A nanobody against a halobacterial DUF3006 protein

The surface that this nanobody came to cover was made of several beta strands and a short helix on a DUF3006 domain-containing protein from Halobacteria. Acidic, basic and hydrophobic side chains lay close together there.

The target sequence was: MSDGTYTATVDRIEEGIAVCLLESEGEVIDERRLDAGELPDDCGEGTVLEIELRNDEVVALTPDRGESERRRERAQSRFDRLSRRPDEER

The starting nanobody was: QVQLVESGGALVQPGGSLRLSCAASGFTLSFRSMRWYRQAPGKEREWVAGMRGIGGKISYEDSVKGRFTISRDDARNTVYLQMNSLKPEDTAVYYCNVFSNREYWGQGTQVTVSS

Predicted complex (target, then binder):
Amino acid sequence: MSDGTYTATVDRIEEGIAVCLLESEGEVIDERRLDAGELPDDCGEGTVLEIELRNDEVVALTPDRGESERRRERAQSRFDRLSRRPDEER
Amino acid sequence: QVQLVESGGALVQPGGSLRLSCAASGFTLSFRSMRWYRQAPGKEREWVAGMRGIGGKISYEDSVKGRFTISRDDARNTVYLQMNSLKPEDTAVYYCNVFSNREYWGQGTQVTVSS
């Protein structure tokens, strides 16, 4: 991967490993496996990070709390629309 | 090829001190999470101390706080565990653990604290 800053989502945390999916233009383009202990505070599964790469290595992690919140709100809004039609047949 | 080699384990008396080293090759320690674990006979391996690769935040298991110090020397590509005020309960094989896309472990070094 080229050096630079990438948007990433913490996809899952399993056995101390955080799997972060790097994104470009709404598409997953790569993956990084990080020690979960490296995650900034409040950055669990589903949160958004800005990841800085240098020589294909992660050298910095910054929470993107605004984008995390925007995605959370977007997902809740979609769920509310789909769920507002409860089962009409009983 | 990634390799971690621990050294410095020895037999010491209670109250003594040891410095463990973990020399890394095949990658640099910069920006890597590093941890020390230990395993006493018949027990599960337990975490002892860690250092974040990014930002360098250090943490310790409660029973070693104030007695053990983790550190690193980037120029020598080595992580250390300074162990002071050693107790018989600290007797274990000590393992270095470094994360670089996955966990890597050293072979372990034996620390024995006995009269």

Residues were numbered sequentially along each chain, without a special antibody scheme. All structures and changes in binding came from computation, and none was measured. Each candidate carried one or more replacements and was compared with the working design, the best sequence found up to that point. The starting nanobody, which filled that role first, could not be placed on the target with confidence.

The first candidate combined Ser33Asn in CDR1, Gly53Asn in CDR2 and Phe99Glu in CDR3, and it ranked worse. Neither it nor its parent had a reliable binding mode, so contacts could not explain the difference. The starting sequence remained the working design.

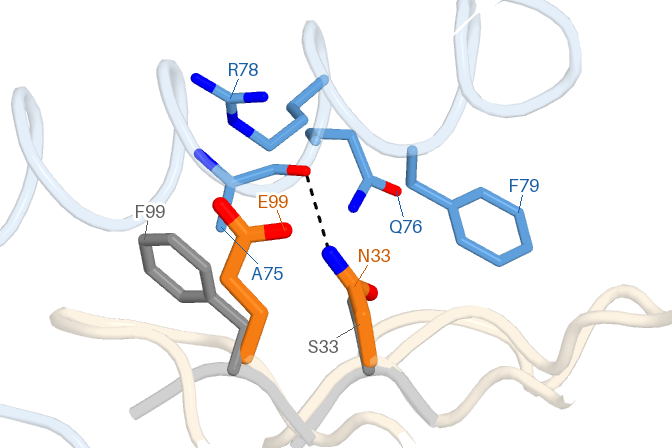
Phe99Glu and Ser33Asn are shown near target Ala75, Gln76, Arg78 and Phe79, with the old binder laid onto the new pose, old side chains in gray, new ones in orange and target residues in blue. These views use one predicted model apiece and draw its polar contacts as dashes; the description keeps to bonds found in a majority of the models.

With Arg35Lys in CDR1 and Glu103Gln in CDR3, predicted affinity rose. The nanobody now settled into a credible pose, in which its Lys35 formed a salt bridge with target Asp35. Gln103 made no lasting contact, although removing a negative charge may have helped against an acidic protein. The two effects could not be separated, and both replacements entered the working design.

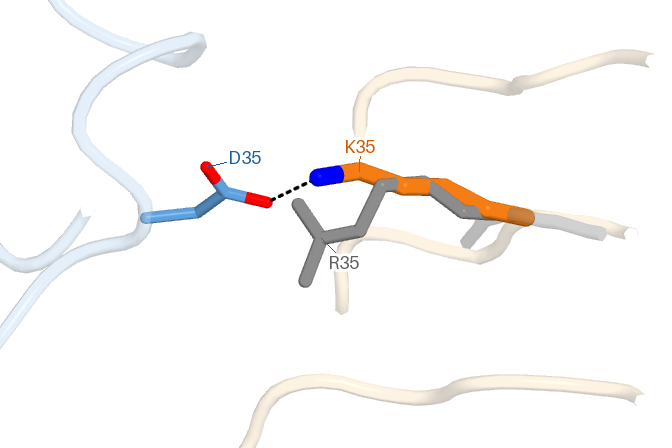
Arg35Lys is shown with target Asp35.

Ser30Ala and Lys35Pro in CDR1, together with Ile54Arg in CDR2, were predicted to impair binding severely. No dependable pose remained. Binder Ser30 had made no steady contact, but proline could not replace the salt bridge of Lys35 and may have distorted the backbone. Binder Ile54 had lain against target Glu38, Val58, Val59 and Leu61, a largely hydrophobic spot that probably suited arginine poorly. The candidate was discarded.

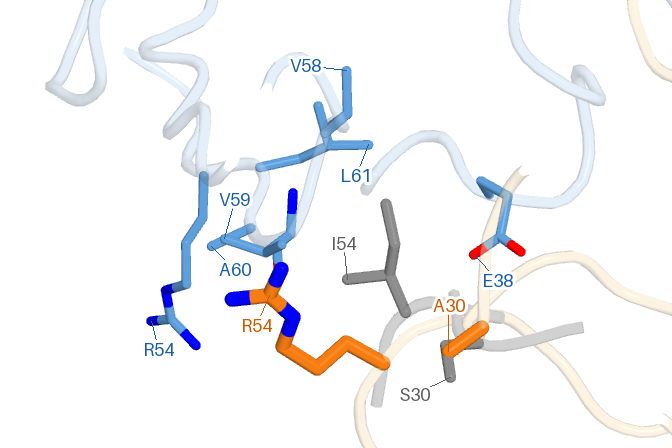
Ile54Arg and Ser30Ala are laid onto the earlier pose, with target Glu38, Val58, Val59 and Leu61.

The next candidate carried Phe31Trp and Arg32Lys in CDR1 and Asn101Gln in CDR3, and its predicted binding was stronger. The larger ring of Trp31 kept the contact with target Val59 and also reached target Glu57. Binder Arg32 had only grazed that glutamate, whereas Lys32 formed a salt bridge with it. Gln101, like the asparagine before it, just brushed target Arg33. The new contacts in CDR1 offered a plausible explanation, and all three replacements were kept.

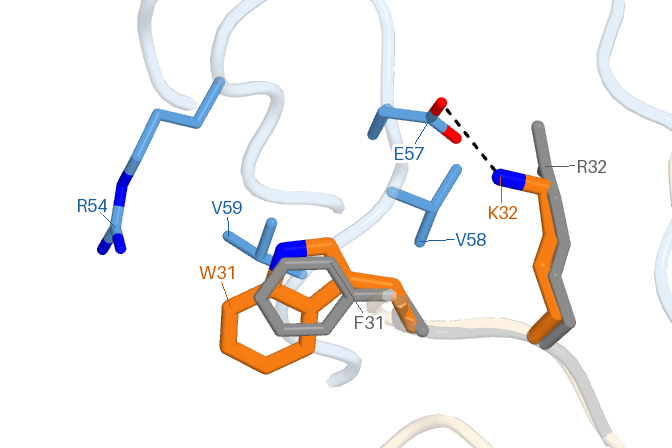
Phe31Trp and Arg32Lys are shown with target Arg54, Glu57, Val58 and Val59.

Predicted affinity decreased with Arg52Asn in CDR2 and Gln101Lys in CDR3. The contacts did not show why. Asn52 still hydrogen-bonded to the backbone of target Gly37 and rested against target Glu38, and Lys101 still lightly touched target Arg33. Electrostatics may have contributed, since one positive charge was removed beside a glutamate and another was added beside an arginine. The working design stood.

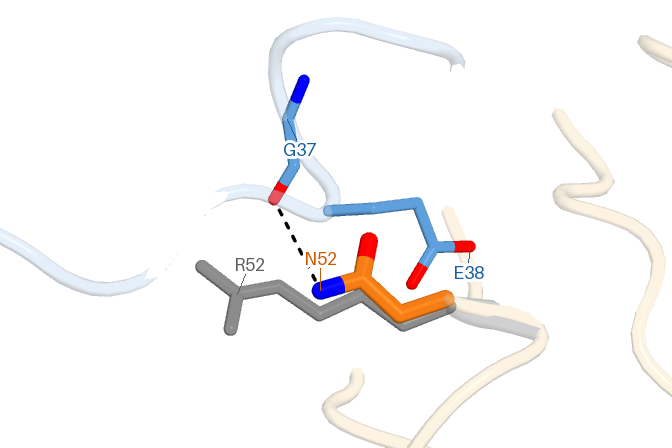
Arg52Asn is shown with target Gly37 and Glu38.

A candidate with Trp31Tyr, Lys35Arg and Gln101Gly ranked far worse, and its placement became uncertain. Tyrosine offered a smaller ring where binder Trp31 had covered target Glu57 and Val59, and glycine made CDR3 more flexible. Arginine preserved the charge at binder position 35, but its longer, broader side chain may have fitted target Asp35 less well than lysine. None of these replacements was retained.

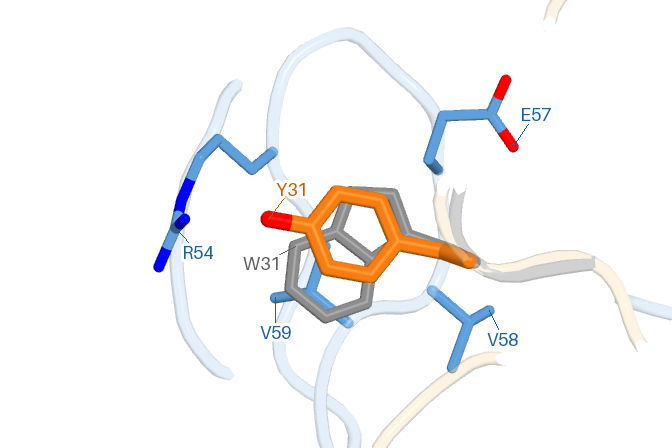
Trp31Tyr is laid onto the earlier pose, with target Arg54, Glu57, Val58 and Val59.

The single replacement Gly55Asn in CDR2 was predicted to improve binding. The glycine had made no persistent contact. Asn55 hydrogen-bonded to the backbone of target Gly37 and Glu38, and its own backbone also bonded to Glu38. An amide side chain is well suited to exposed peptide groups such as those of a short helix.

The neighbors adjusted as well. Binder Arg52 gave up its hydrogen bond to target Gly37 and instead packed against target Asp35, forming a salt bridge. Binder Ser33 moved its hydrogen bond from target Asp35 to Glu38, and binder Ile54 lost touch with target Val59. Because only one residue had changed, the gain could be assigned to Gly55Asn, which joined the working design.

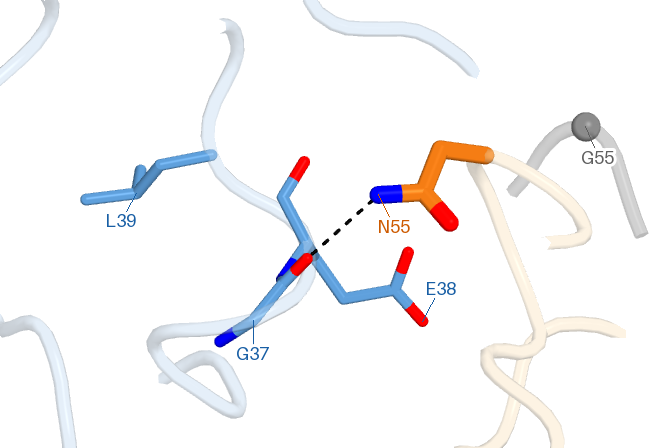
Gly55Asn is shown with target Gly37, Glu38 and Leu39.

When Lys32Asn was paired with Ile54Met, predicted affinity fell sharply and the pose was no longer well defined. Neutral asparagine could not sustain the salt bridge to target Glu57. Methionine was still hydrophobic, but its flexible, unbranched chain may have fitted less snugly where binder Ile54 had met target Glu38, Val58 and Ala60. Either change could have been responsible, and both were dropped.

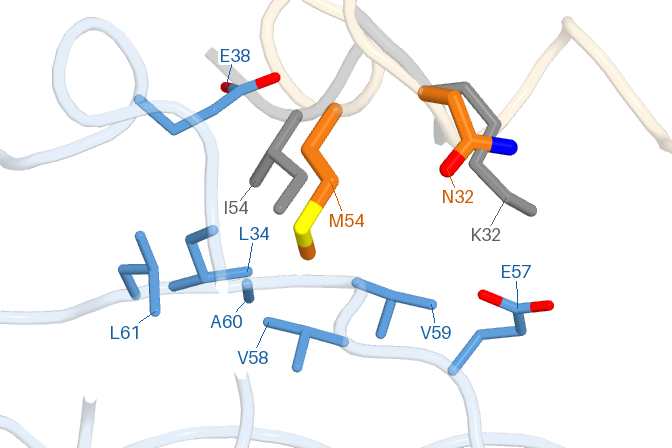
Ile54Met and Lys32Asn are laid onto the earlier pose, with target Glu38, Glu57, Val58 and Ala60.

Predicted binding was also much weaker with Ser33Ala, Lys35Arg and Gln101Arg. Binder Ser33 had sat against target Asp35 and hydrogen-bonded to target Glu38, and alanine lacked its hydroxyl group. The arginine at binder position 101 added positive charge near target Arg32 and Arg33. As in every design so far with arginine at position 35, no trustworthy pose emerged, although that residue was never tested alone. The working design was unchanged.

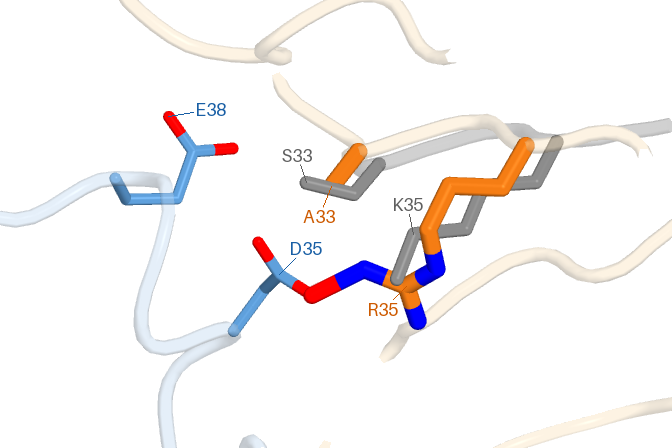
Ser33Ala and Lys35Arg are shown with target Asp35 and Glu38.

The combination of Lys32Asn, Ser33Asn and Gly53Ser ranked far worse and could not be docked convincingly. It again removed the charge facing target Glu57, and it put a bulkier polar group beside target Asp35 and Glu38. Binder Gly53 had bonded to Glu38 through its backbone, an approach that even a small side chain might have hindered. This candidate was set aside.

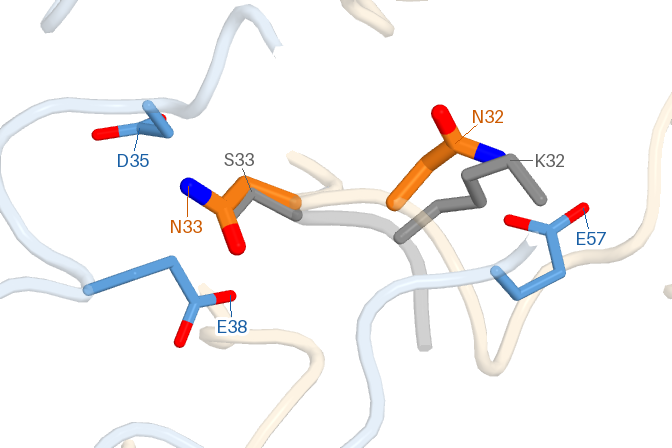
Ser33Asn and Lys32Asn are laid onto the earlier pose, with target Asp35, Glu38 and Glu57.

Trp31Ile, Ser33Leu and Gly53Ala together brought a large decrease in predicted affinity. The model again found no clear placement. Isoleucine removed the aromatic ring that had rested on target Val59, and alanine added bulk at the glycine next to target Glu38. Leucine put a nonpolar group between the carboxylates of target Asp35 and Glu38, probably a poor exchange for a hydroxyl. All three were rejected.

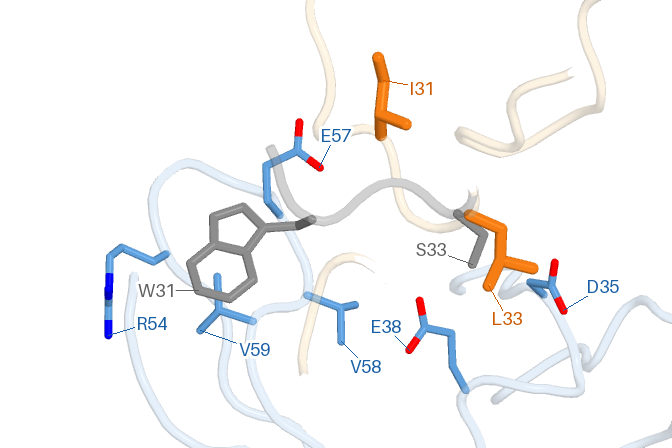
Ser33Leu and Trp31Ile are laid onto the earlier pose, with target Asp35, Glu38 and Val59.

The pair Ile54Val and Phe99Tyr was predicted to impair binding greatly. Although both changes were conservative, the pose became unreliable. Valine shortened the side chain that had reached target Val58 and Ala60. Tyrosine added a hydroxyl to a ring already packed against target Ile17, Arg33, Leu34 and Asp35. One or both sites apparently had little tolerance for a change of shape, and the working design kept its residues.

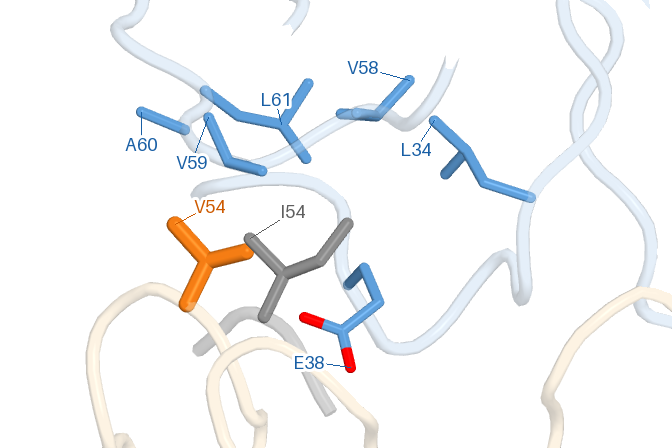
Ile54Val is shown with target Leu34, Glu38, Val58 and Ala60.

With Ser33Tyr, Arg52Ala and Ile54Phe, predicted affinity fell steeply, and no settled complex was found. Alanine removed the salt bridge from binder Arg52 to target Asp35, along with its packing on target Gly37 and Glu38. Large rings replaced the serine and isoleucine on either side of target Glu38 and may have crowded it. The candidate went no further.

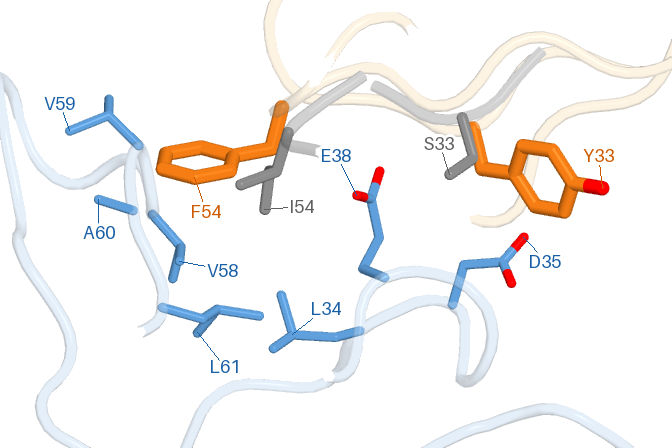
Ile54Phe and Ser33Tyr are laid onto the earlier pose, with target Asp35, Glu38, Val58 and Ala60.

Predicted affinity increased with Trp31Phe, Ser33Thr and Phe99Leu. Binder Phe31, the original residue, still covered target Val59, so the larger tryptophan was not needed for that contact. Thr33 retained a hydroxyl and, like serine, hydrogen-bonded to target Glu38 while resting on target Asp35. Leu99 stayed against target Ile17, Leu34 and Asp35 but no longer met Arg33.

Elsewhere, binder Gln101 came to rest on target Arg32, Gln103 on target Ile17 and Asn55 on target Glu38, while binder Ile54 left target Ala60. The smaller leucine may have let CDR3 settle closer, but no replacement could be credited alone. This candidate became the working design.

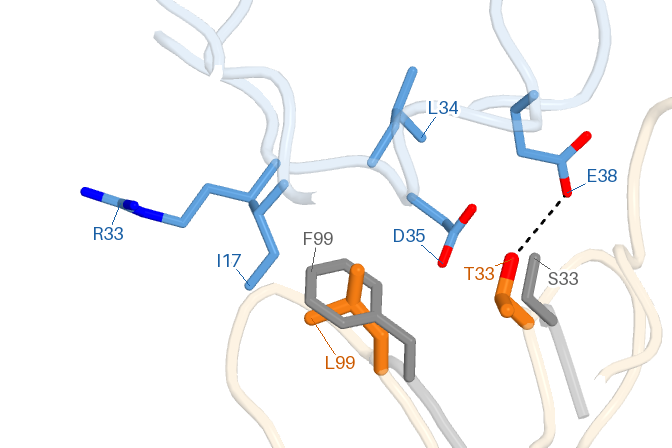
Phe99Leu and Ser33Thr are shown with target Ile17, Arg33, Leu34, Asp35 and Glu38.

A candidate bearing Ile54Trp, Asn55Ser and Gln103Leu had far weaker predicted binding and no convincing pose. Tryptophan may have been too large for the space by target Glu38 and Val58, and serine too short to reproduce the bond from Asn55 to the backbone of target Gly37. Leucine seemed a reasonable partner for target Ile17, but any benefit was hidden. The replacements were not carried forward.

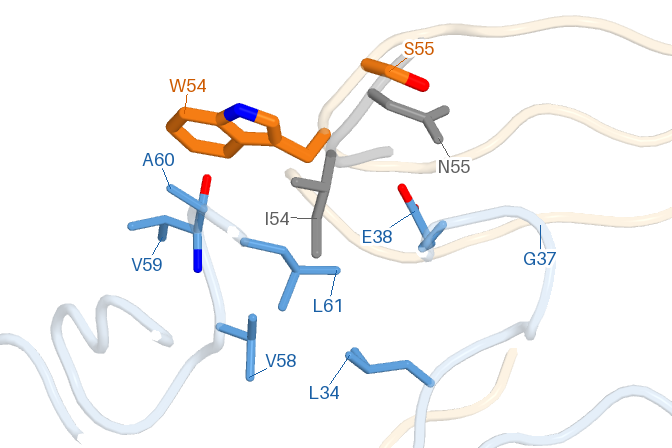
Ile54Trp and Asn55Ser are laid onto the earlier pose, with target Gly37, Glu38, Val58 and Val59.

Thr28Val and Ser30Gly in CDR1, with Leu99Ile in CDR3, left predicted affinity about the same. Binder residues 28 and 30 had only skimmed target Glu57; Gly30 still did, and Val28 made no regular contact. Ile99 kept target Ile17 and Asp35 but lost Leu34, and binder Gln101 lost a hydrogen bond to the backbone of target Arg33. Binder Phe31 gained packing and a backbone hydrogen bond with target Glu57, which may have offset those losses. The working design stayed in place.

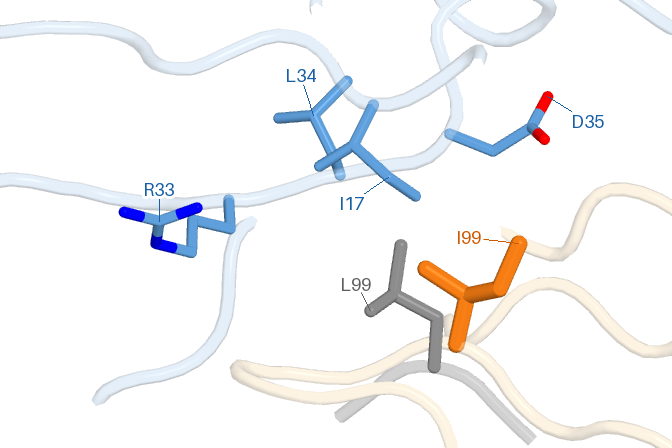
Leu99Ile is shown with target Ile17, Arg33, Leu34 and Asp35.

Asn55Gly, Leu99Phe and Gln101Asn restored three starting residues, and the candidate ranked far worse. Here the pose survived, so the losses could be traced. Gly55 made none of the asparagine's hydrogen bonds, and binder Arg52 traded its salt bridge with target Asp35 for its old bond to target Gly37. Phe99 regained target Arg33, but the shorter Asn101 only grazed that residue, losing the backbone bond and the packing on target Arg32. Binder Gln103 left target Ile17. Renewed contact of binder Ile54 with target Val59 and Ala60 evidently did not compensate. The result agreed with the earlier isolated test of position 55, and the candidate was rejected.

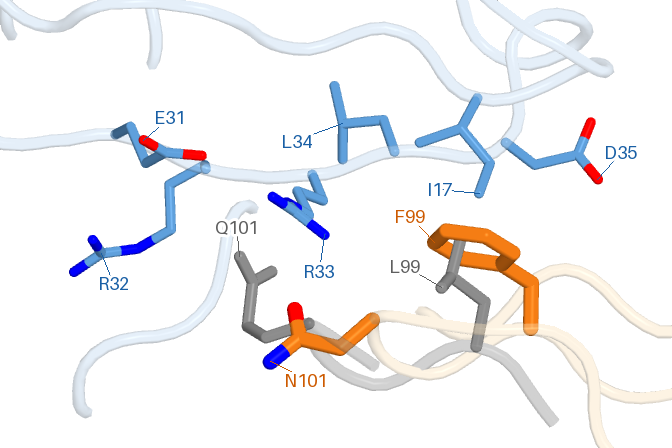
Leu99Phe and Gln101Asn are shown with target Ile17, Arg32, Arg33, Leu34 and Asp35.

The best design overall therefore carried Arg32Lys, Ser33Thr, Arg35Lys, Gly55Asn, Phe99Leu, Asn101Gln and Glu103Gln. It ranked far better than the starting nanobody, although its predicted interface was only moderately confident.

Its sequence was: QVQLVESGGALVQPGGSLRLSCAASGFTLSFKTMKWYRQAPGKEREWVAGMRGINGKISYEDSVKGRFTISRDDARNTVYLQMNSLKPEDTAVYYCNVLSQRQYWGQGTQVTVSS

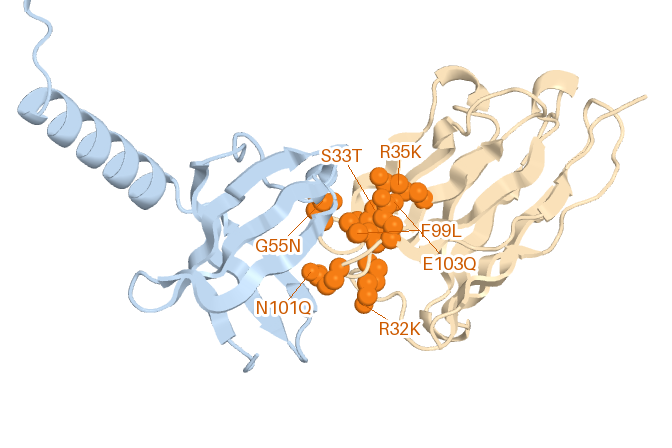
The final complex is shown with the target in pale blue, the binder in pale orange and the side chains that differ from the start as orange spheres.

The predictions favored a binder that met the target's acidic residues with positive charges and hydrogen bonds. Lys35 and Arg52 of the binder paired with target Asp35, and binder Lys32 paired with target Glu57. Target Gly37 and Glu38 were best served by a small hydroxyl-bearing residue at binder position 33, glycine at 53 and asparagine at 55, the last being the only choice tested in isolation. Around this polar center, the predictions favored phenylalanine or tryptophan at 31 over target Val59, isoleucine at 54 against target Val58, and leucine or isoleucine at 99 against target Ile17. Glutamines at binder positions 101 and 103 completed the edge along target Arg32, Arg33 and Ile17.

The predictions disfavored candidates that removed the salt bridges, put arginine at binder position 35, lost the hydroxyl at 33, added a side chain at 53, replaced Ile54 or Asn55, or placed positive charge at 101. Because these changes were made in groups, each was a reason for caution, and their separate costs remained unknown.